Student: What chemical problem does this site pose for a minibinder?

Tutor: The target, a DUF6438 domain-containing protein from a Crocinitomicaceae bacterium, presents a helix on which greasy side chains lie among charged and polar ones. A binder has to cover the greasy surface while leaving the polar groups with partners or access to water. All structures and binding outcomes here come from computation, not measurement.

Student: The target sequence is: MKLTSIIFLFSLASAFSSCTTYRMQRSIDVAYAAVGDSQLYAQAIQSAITFERTACFGRCPAFKFVWNTDNSVSLKLTRPFQDGPLSSLQLGEFRASLHPTRAKQYAEAINSAAELCHYSSLEDEYDNPRVTDLPATITVINGKQVKARYGSPDLNTLYSAIQTILDETEWVATE

The starting binder, 63 residues with three helices, is: SLDGFNDHERAILYAARRFYYSEGLSDAEVSAYLEQIKRFMVRARRADGTLSRARLKRAVAGQ

This is the structural model for those sequences.
């Protein structure tokens, strides 16, 4: 009768799976700690940057900005800017291209701001389900997404560096 | 091969590889762990292709 052998093999497989899972969990934690300490500072921005703001209670803007690696940029505006250089934009979609020299300056400012806030080691999300009146700000830089509505470290230097691109771009509406 | 992984994902994989070697694992063992992490990373991507740390940890935990 071979039933006992089958039960024994299942028990060993379960024990090895638990050890394997634990080691993988530790490796992920160690890797995220290490990558945040060195990755963004040592490298120019090498993938598309996304900067998004969701709606709030009130008159805050809501939009999605994308900066592609070919220096094309797009803006989808779903709630209007109230003030500043973007306040004349109607809702809809816009495109432009960044001059390579300005794009390099923007990338340097973003890399510096990302280093200051330790962007690569941030959590995926900073939110509180009981705080619903604030916009969420969502960034993707070098493939790392961070959503911040409540309780994040200070990210305003990073957000201002990206906002400068929006403010200085001569947007062209797309039909 | 790291084809199909973005820069952030590759950096995570390299750091995990260093961790596994620091634990005294053989080349074969490290390779097996990294192949599992790669599969979990693909499952842990958001719709826009970005890797979620929380989804990755949950995917590994639900193994």
């Amino acid at each position: 009768m071979k039933l006992t052998s089958i039960i024994f093999l299942f028990s060993l497989a379960s024990a090895f799976s638990s050890c394997t899972t634990y080691r993988m969990q530790r490796s992920i934690d160690v890797a995220y700690a290490a990558v945040g300490d060195s990755q963004l500072y040592a490298q120019a921005i090498q993938s598309a940057i996304t900067f998004e703001r969701t709606a709030c209670f009130g008159r805050c803007p809501a939009f999605k900005f994308v900066w592609n690696t070919d220096n094309s940029v797009s803006l989808k505006l779903t709630r209007p800017f109230q003030d500043g250089p973007l306040s004349s934009l109607q809702l809809g979609e816009f495109r432009a291209s960044l001059h390579p020299t300005r794009a390099k300056q923007y990338a340097e400012a973003i890399n510096s701001a990302a280093e200051l806030c330790h962007y690569s080691s941030l959590e995926d999300e900073y939110d509180n389900p009981r705080v619903t009146d604030l916009p969420a700000t969502i960034t993707v830089i070098n493939g790392k997404q961070v959503k911040a509505r409540y309780g994040s470290p200070d990210l305003n230097t990073l957000y201002s560096a990206i906002q400068t691109i929006l403010d200085e771009t001569e947007w062209v509406a797309t039909e | 091969s790291l084809d199909g992984f973005n820069d952030h994902e590759r950096a995570i994989l390299y750091a995990a590889r260093r961790f596994y070697y620091s634990e005294g694992l053989s080349d074969a063992e490290v390779s097996a762990y990294l192949e599992q992490i790669k599969r979990f990373m693909v499952r842990a991507r958001r719709a826009d292709g970005t890797l979620s740390r929380a989804r990755l940890k949950r995917a590994v935990a639900g193994q």

What does the binder swap Leu51→Ile do?

Tutor: Predicted binding is essentially unchanged. The loop leucine only grazes target Tyr32, whereas isoleucine hydrogen-bonds to it through the backbone. Hydrogen bonds to target Gln25 and Thr21 disappear elsewhere, so the changes may cancel. The starting design remains the current lead.

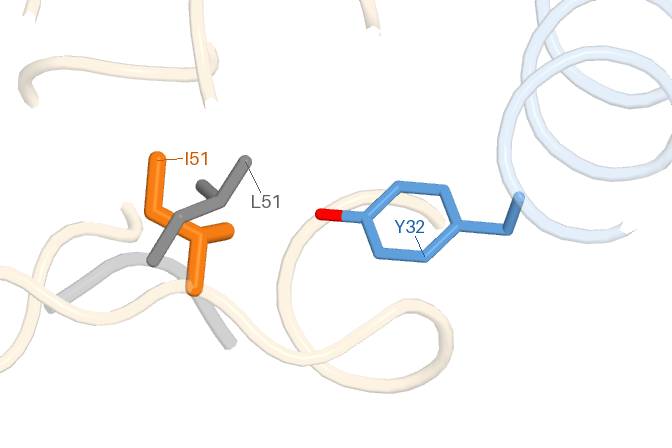
Leu51→Ile near target Tyr32, with the old binder overlaid on the new pose, the old side chain gray, the new one orange and target residues blue. Here and below, any dashes link polar atoms that lie close in one sampled model; the discussion ignores those that don't recur across predictions.

Student: What about Val42→Ile in helix 2?

Tutor: It makes no real difference to predicted binding and is not kept. Neither side chain has a lasting contact with the target, so the extra carbon probably has nothing to cover.

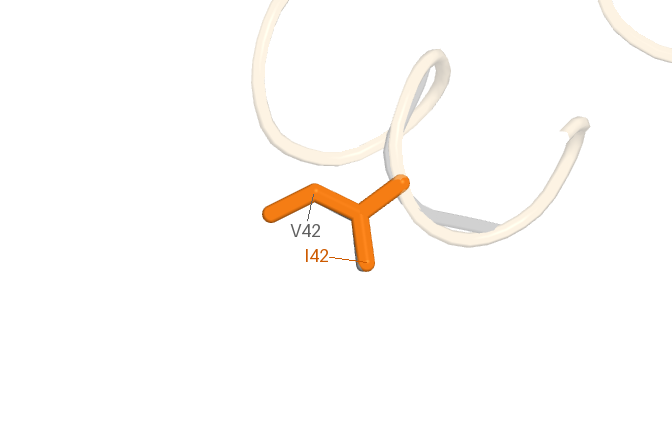
Val42→Ile, with no target residue near enough to draw.

Student: And Ala11→Tyr/Phe19→Met, both in helix 1?

Tutor: This mutant is predicted to diminish binding. Position 11 still rests on target Val35, and position 19 on target Arg26, Ser27 and Val30, but binder Lys57 loses its hold on target Gln25. The new shapes may seat the binder less well, though neither swap can be blamed separately.

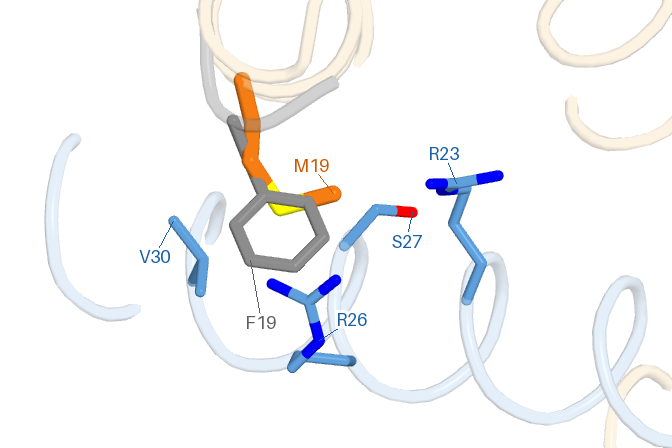
Phe19→Met beside target Arg23, Arg26, Ser27 and Val30.

Student: How does Tyr20→Lys/Ala61→Gly fare?

Tutor: It gives a large predicted loss, and no bound arrangement can be modelled reliably. In the current lead, Tyr20 on helix 1 lies against target Arg23 and hydrogen-bonds to target Ser27, while Ala61 on helix 3 hardly reaches the target. Lysine would replace a ring with a positive charge beside that arginine, and glycine could loosen its helix. Either might contribute.

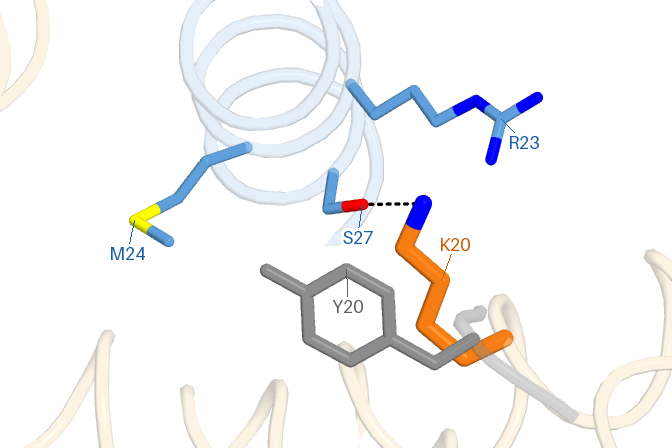
Tyr20→Lys with target Arg23, Met24 and Ser27.

Student: What happens with His8→Glu in helix 1?

Tutor: Predicted binding is reduced. Histidine sits against target Tyr32, which glutamate only brushes. The binder shifts, losing contacts with target Ile28 and Gln25. A carboxylate is plausibly a poorer neighbor for the aromatic ring than histidine is.

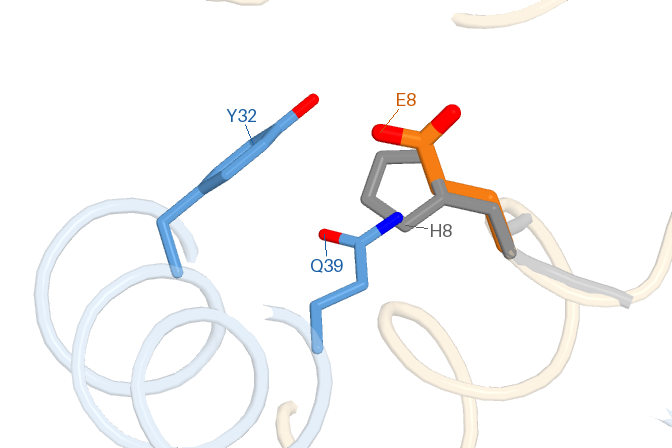
His8→Glu near target Tyr32 and Gln39, with the old binder overlaid on the new pose.

Student: And its neighbor, Asp7→Gln?

Tutor: Predicted binding stays about level. Aspartate has no stable partner, while glutamine reaches target Asn142, and binder His8 pairs backbones with that same loop residue. However, the binder gives up contacts on the target helix, including the salt bridge from its Arg53 to target Asp29. It looks like an even trade, and the current lead stands.

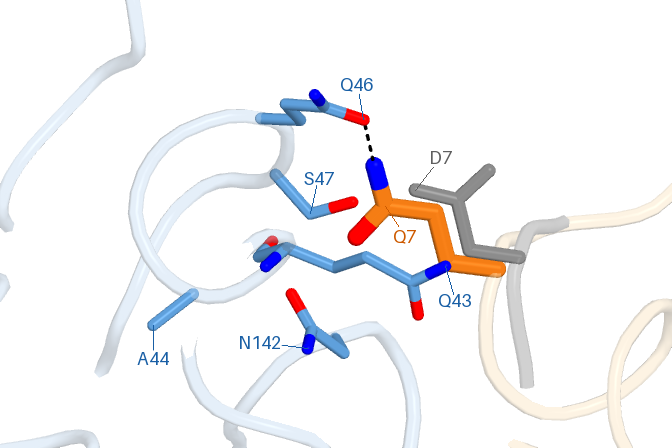
Asp7→Gln among target Gln43, Ala44, Gln46, Ser47 and Asn142.

Student: What comes of Asp7→Pro/Phe19→His?

Tutor: The pair is predicted to boost binding and becomes the current lead. Pro7 nestles against target Gln46 and Asn142, binder His8 forms a backbone hydrogen bond with that asparagine, and binder Asn6 meets target Gly143. His19 keeps phenylalanine's contacts with target Ser27 and Val30 but not Arg26, and binder Arg53 again loses target Asp29. Proline's rigid ring suits the start of a helix and may steady this end against the target loop, but the credit belongs to the pair.

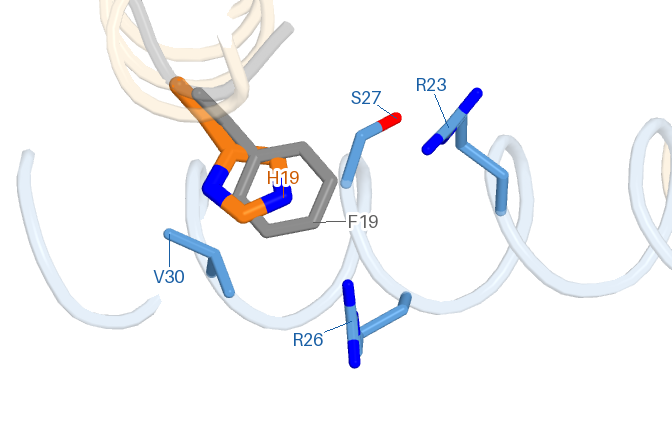
Phe19→His beside target Arg23, Arg26, Ser27 and Val30.

Student: Building on that, what does Ile37→Leu/Arg53→Val do?

Tutor: Predicted binding is sharply reduced. Leu37 in helix 2 keeps target Met24 and adds Ile28. Val53 in helix 3 still touches target Tyr32 and bonds through its backbone to target Asp124, but cannot supply arginine's hydrogen bond to the backbone of target Ser121. That missing bond may matter, as may valine's poor fit in helices, although the leucine could also contribute.

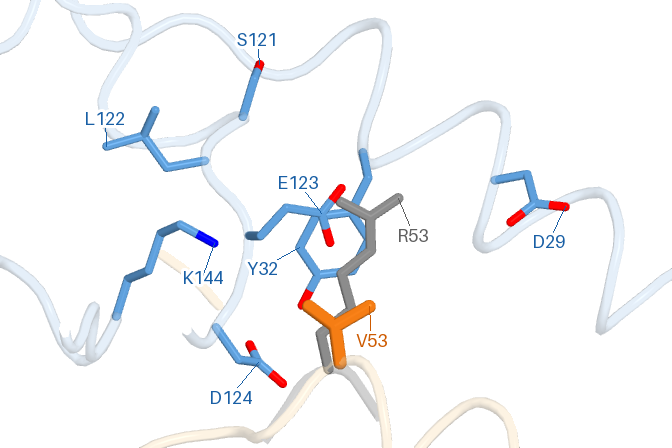
Arg53→Val with nearby target residues including Tyr32, Ser121 and Asp124.

Student: How about Phe40→Ile in helix 2?

Tutor: That is a predicted loss. Both residues contact target Met24, but a broad ring probably covers methionine better than a short, branched chain does. Other contacts rearrange too, and the salt bridge between binder Arg46 and target Asp124 breaks.

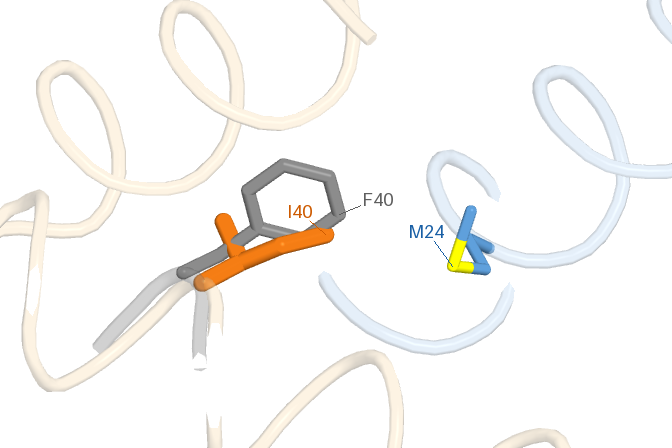
Phe40→Ile next to target Met24.

Student: What does Ala61→Gly do alone?

Tutor: It leaves predicted binding much as it is, and is not carried forward. Either residue merely skims target Thr21 and Gln25. This points to Tyr20→Lys as the likely trouble in the earlier pair, though the current lead has changed since then.

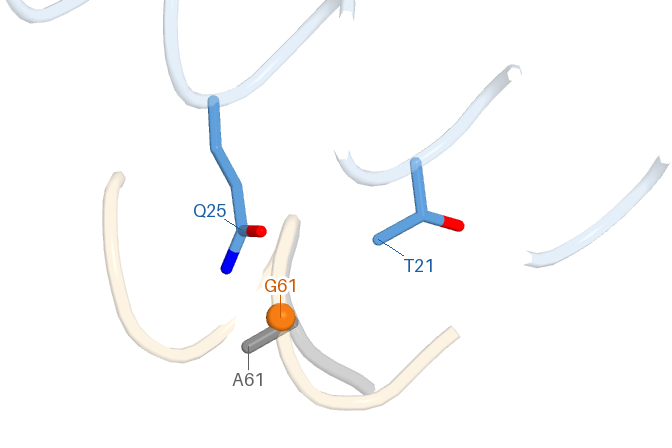
Ala61→Gly near target Thr21 and Gln25.

Student: And Ala11→Pro/Arg53→Phe?

Tutor: The predicted loss is large, with no trustworthy pose to inspect. In the current lead, Ala11 scarcely meets target Val35, but proline at this point in helix 1 could disrupt the helical hydrogen bonds. Phenylalanine, meanwhile, cannot replace arginine's bond to target Ser121. Both explanations are inferences from general chemistry.

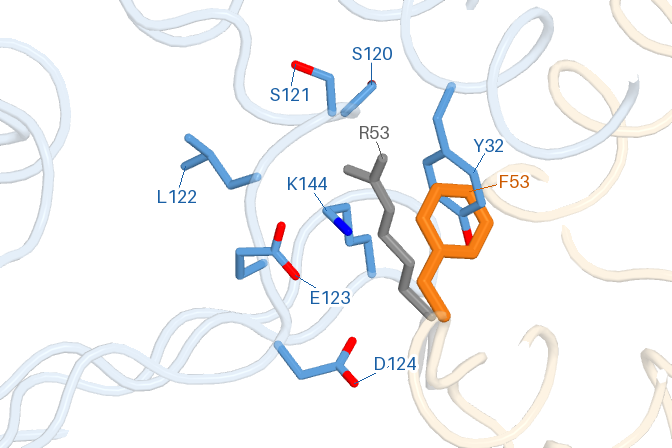
Arg53→Phe overlaid on the earlier design's pose, near target residues including Tyr32, Ser121 and Asp124.

Student: Where does Gln36→Phe/Arg53→Ile land?

Tutor: It is predicted to diminish binding. Phe36 in helix 2 lies on target Met24, as glutamine does. Ile53, like valine, retains target Tyr32 and Asp124 but lacks the bond to Ser121, and binder Ile12 slips off target Ala31 and Tyr32. Adding greasy side chains is evidently not enough here, though the two effects cannot be separated.

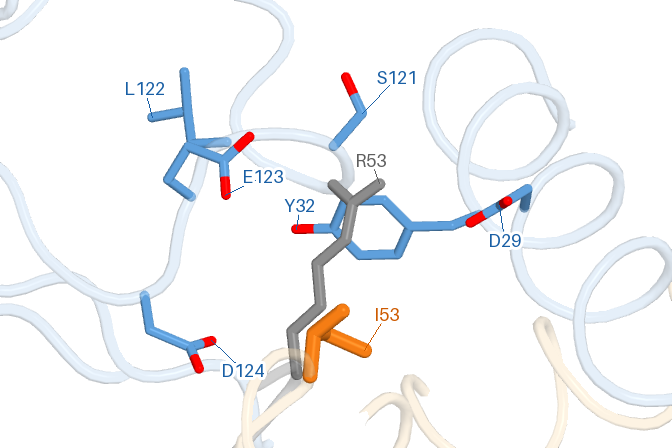
Arg53→Ile with target residues including Asp29, Tyr32, Ser121 and Asp124.

Student: What about Ala15→Asp/Arg53→Ala?

Tutor: Predicted binding is greatly reduced. Position 15 in helix 1 still faces target Ala31, now pressing a charge against a methyl group, which is probably costly. Ala53 keeps target Tyr32 but loses the bonds to Ser121 and Asp124. The whole binder moves, and its Asn6 and Pro7 leave their target loop partners.

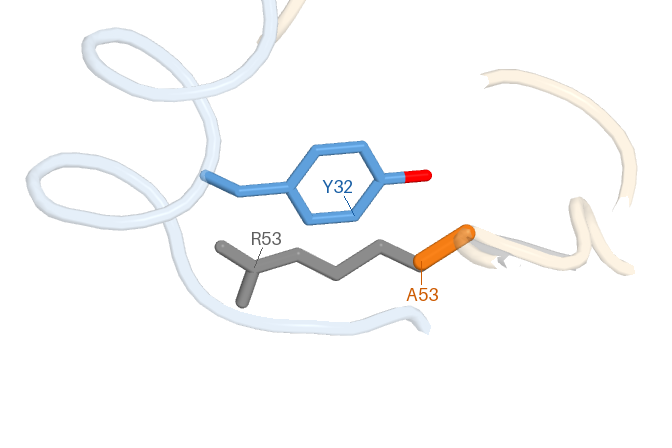
Arg53→Ala near target Tyr32, with the old binder overlaid on the new pose.

Student: What does Ile12→Leu do in helix 1?

Tutor: Predicted binding is improved, and this mutant becomes the current lead. Both isomers touch target Ala31, Tyr32 and Val35, so the contacts alone do not explain it. Leucine may fit that hydrophobic patch more comfortably, and it generally favors helices more than isoleucine does.

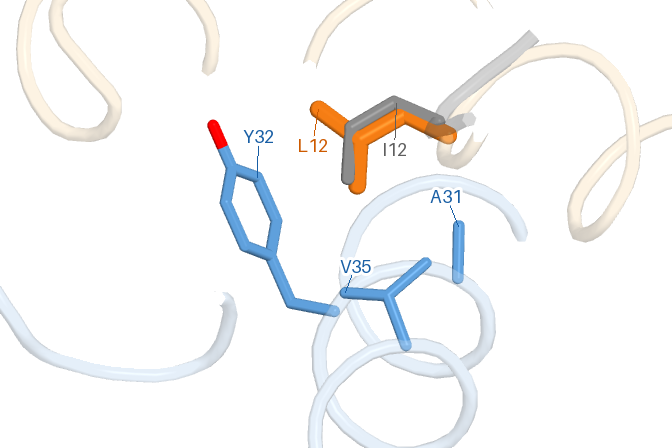
Ile12→Leu against target Ala31, Tyr32 and Val35.

Student: And Glu23→Ile, farther along that helix?

Tutor: There is no appreciable change in predicted binding. Glutamate forms a salt bridge with target Arg23, whereas isoleucine simply leans on it. Arginine offers a hydrocarbon stem as well as a charge, so the two interactions may be worth about the same. Glutamate stays.

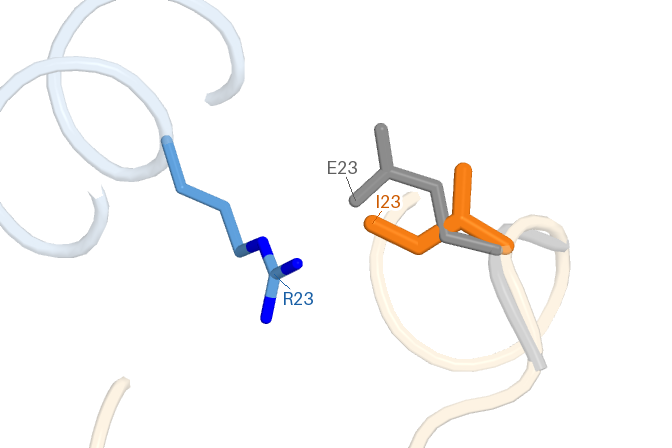
Glu23→Ile beside target Arg23.

Student: How does Tyr20→Gln/Leu56→His turn out?

Tutor: It brings a predicted loss. Gln20 preserves the hydrogen bond to target Ser27 but lacks the ring's packing against target Arg23 and Ser27. His56 in helix 3 stays on target Ile28 and adds a hydrogen bond to target Tyr32. Losing the tyrosine ring, placing a polar group on Ile28, or both may outweigh that new bond.

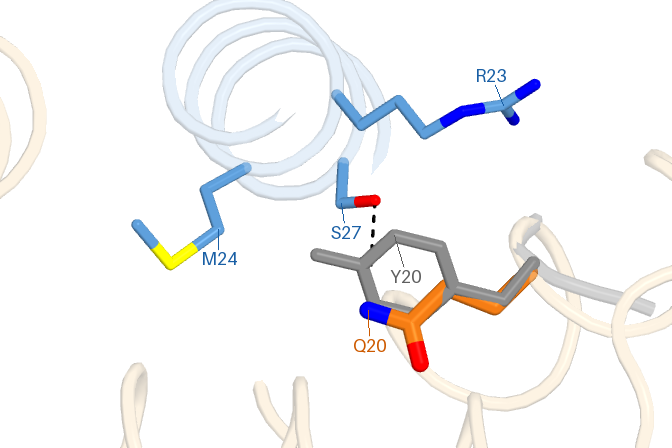
Tyr20→Gln with target Arg23, Met24 and Ser27.

Student: What about Phe40→Tyr?

Tutor: Predicted binding is effectively unchanged, so phenylalanine remains. Tyrosine also rests on target Met24. Taken with the isoleucine mutant, this suggests that the aromatic ring is what counts and the hydroxyl adds little.

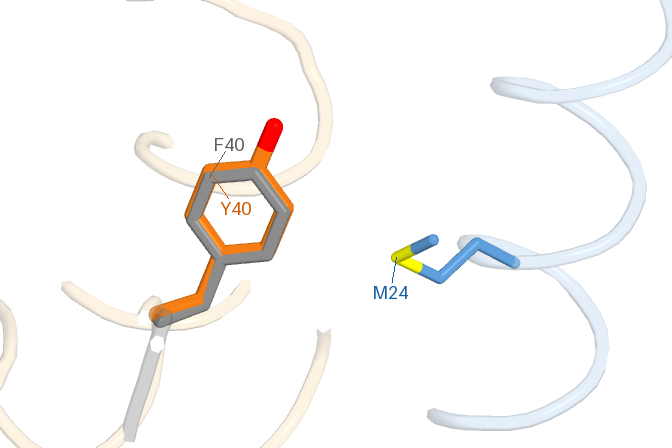
Phe40→Tyr next to target Met24.

Student: And Arg53→Lys/Ala54→Gln in helix 3?

Tutor: This is a predicted gain, and both swaps are kept. In the lead they are made from, Arg53 contacts target Tyr32, forms a salt bridge with target Glu123, and hydrogen-bonds to target Ser121 and Asp124. Lysine does all the same things, and Gln54 retains alanine's backbone bond to target Asp124. The contacts therefore reveal neither the cause nor which swap is responsible.

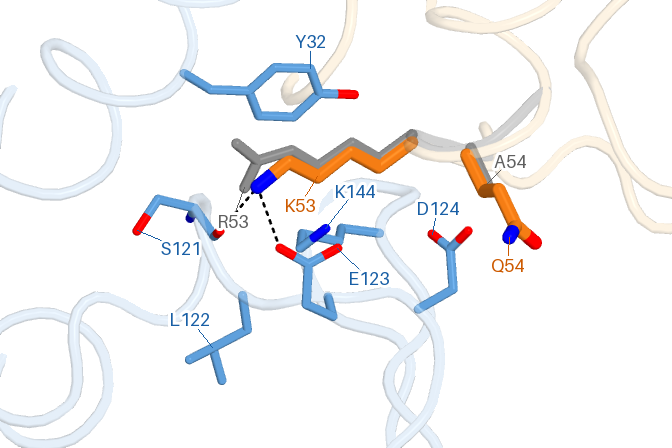
Arg53→Lys/Ala54→Gln with target residues including Tyr32, Ser121, Glu123 and Asp124.

Student: Which design is best overall?

Tutor: The one carrying Asp7→Pro/Ile12→Leu/Phe19→His/Arg53→Lys/Ala54→Gln, whose predicted binding is greatly improved over the start, with a confidently modelled interface.

Its sequence is: SLDGFNPHERALLYAARRHYYSEGLSDAEVSAYLEQIKRFMVRARRADGTLSKQRLKRAVAGQ

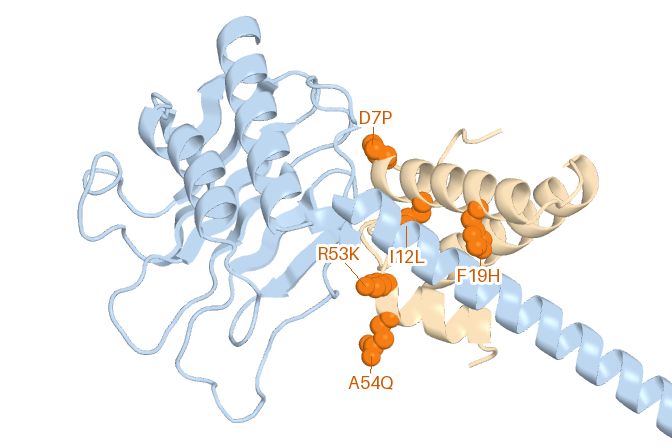
The final complex, with the target pale blue, the binder pale orange and side chains that differ from the start as orange spheres.

Student: So what does this target want from a binder?

Tutor: The predictions favor a well-fitted, largely nonpolar cover for the target helix. Binder Leu12 and the small Ala15 take the patch around target Ala31, binder Ile37 and Leu56 cover target Ile28, and an aromatic ring at position 40 lies on target Met24. Tyrosine at position 20 offers both packing against target Arg23 and a hydrogen bond to target Ser27.

They also favor a grip on the neighboring target loops. Binder Pro7 and His8 engage target Asn142, while a long, positive hydrogen-bond donor at position 53 reaches target Ser121 and Glu123. Every mutant with a nonpolar residue at 53 shows a predicted loss, although each carries a second swap. Binder positions 23, 42, 51 and 61 tolerate the replacements tried.

The predictions argue most directly against glutamate at 8 and isoleucine at 40. With less certainty, because the swaps come in pairs, they also discourage proline at 11, a negative charge at 15, a polar residue at 56, and giving up the ring at 20.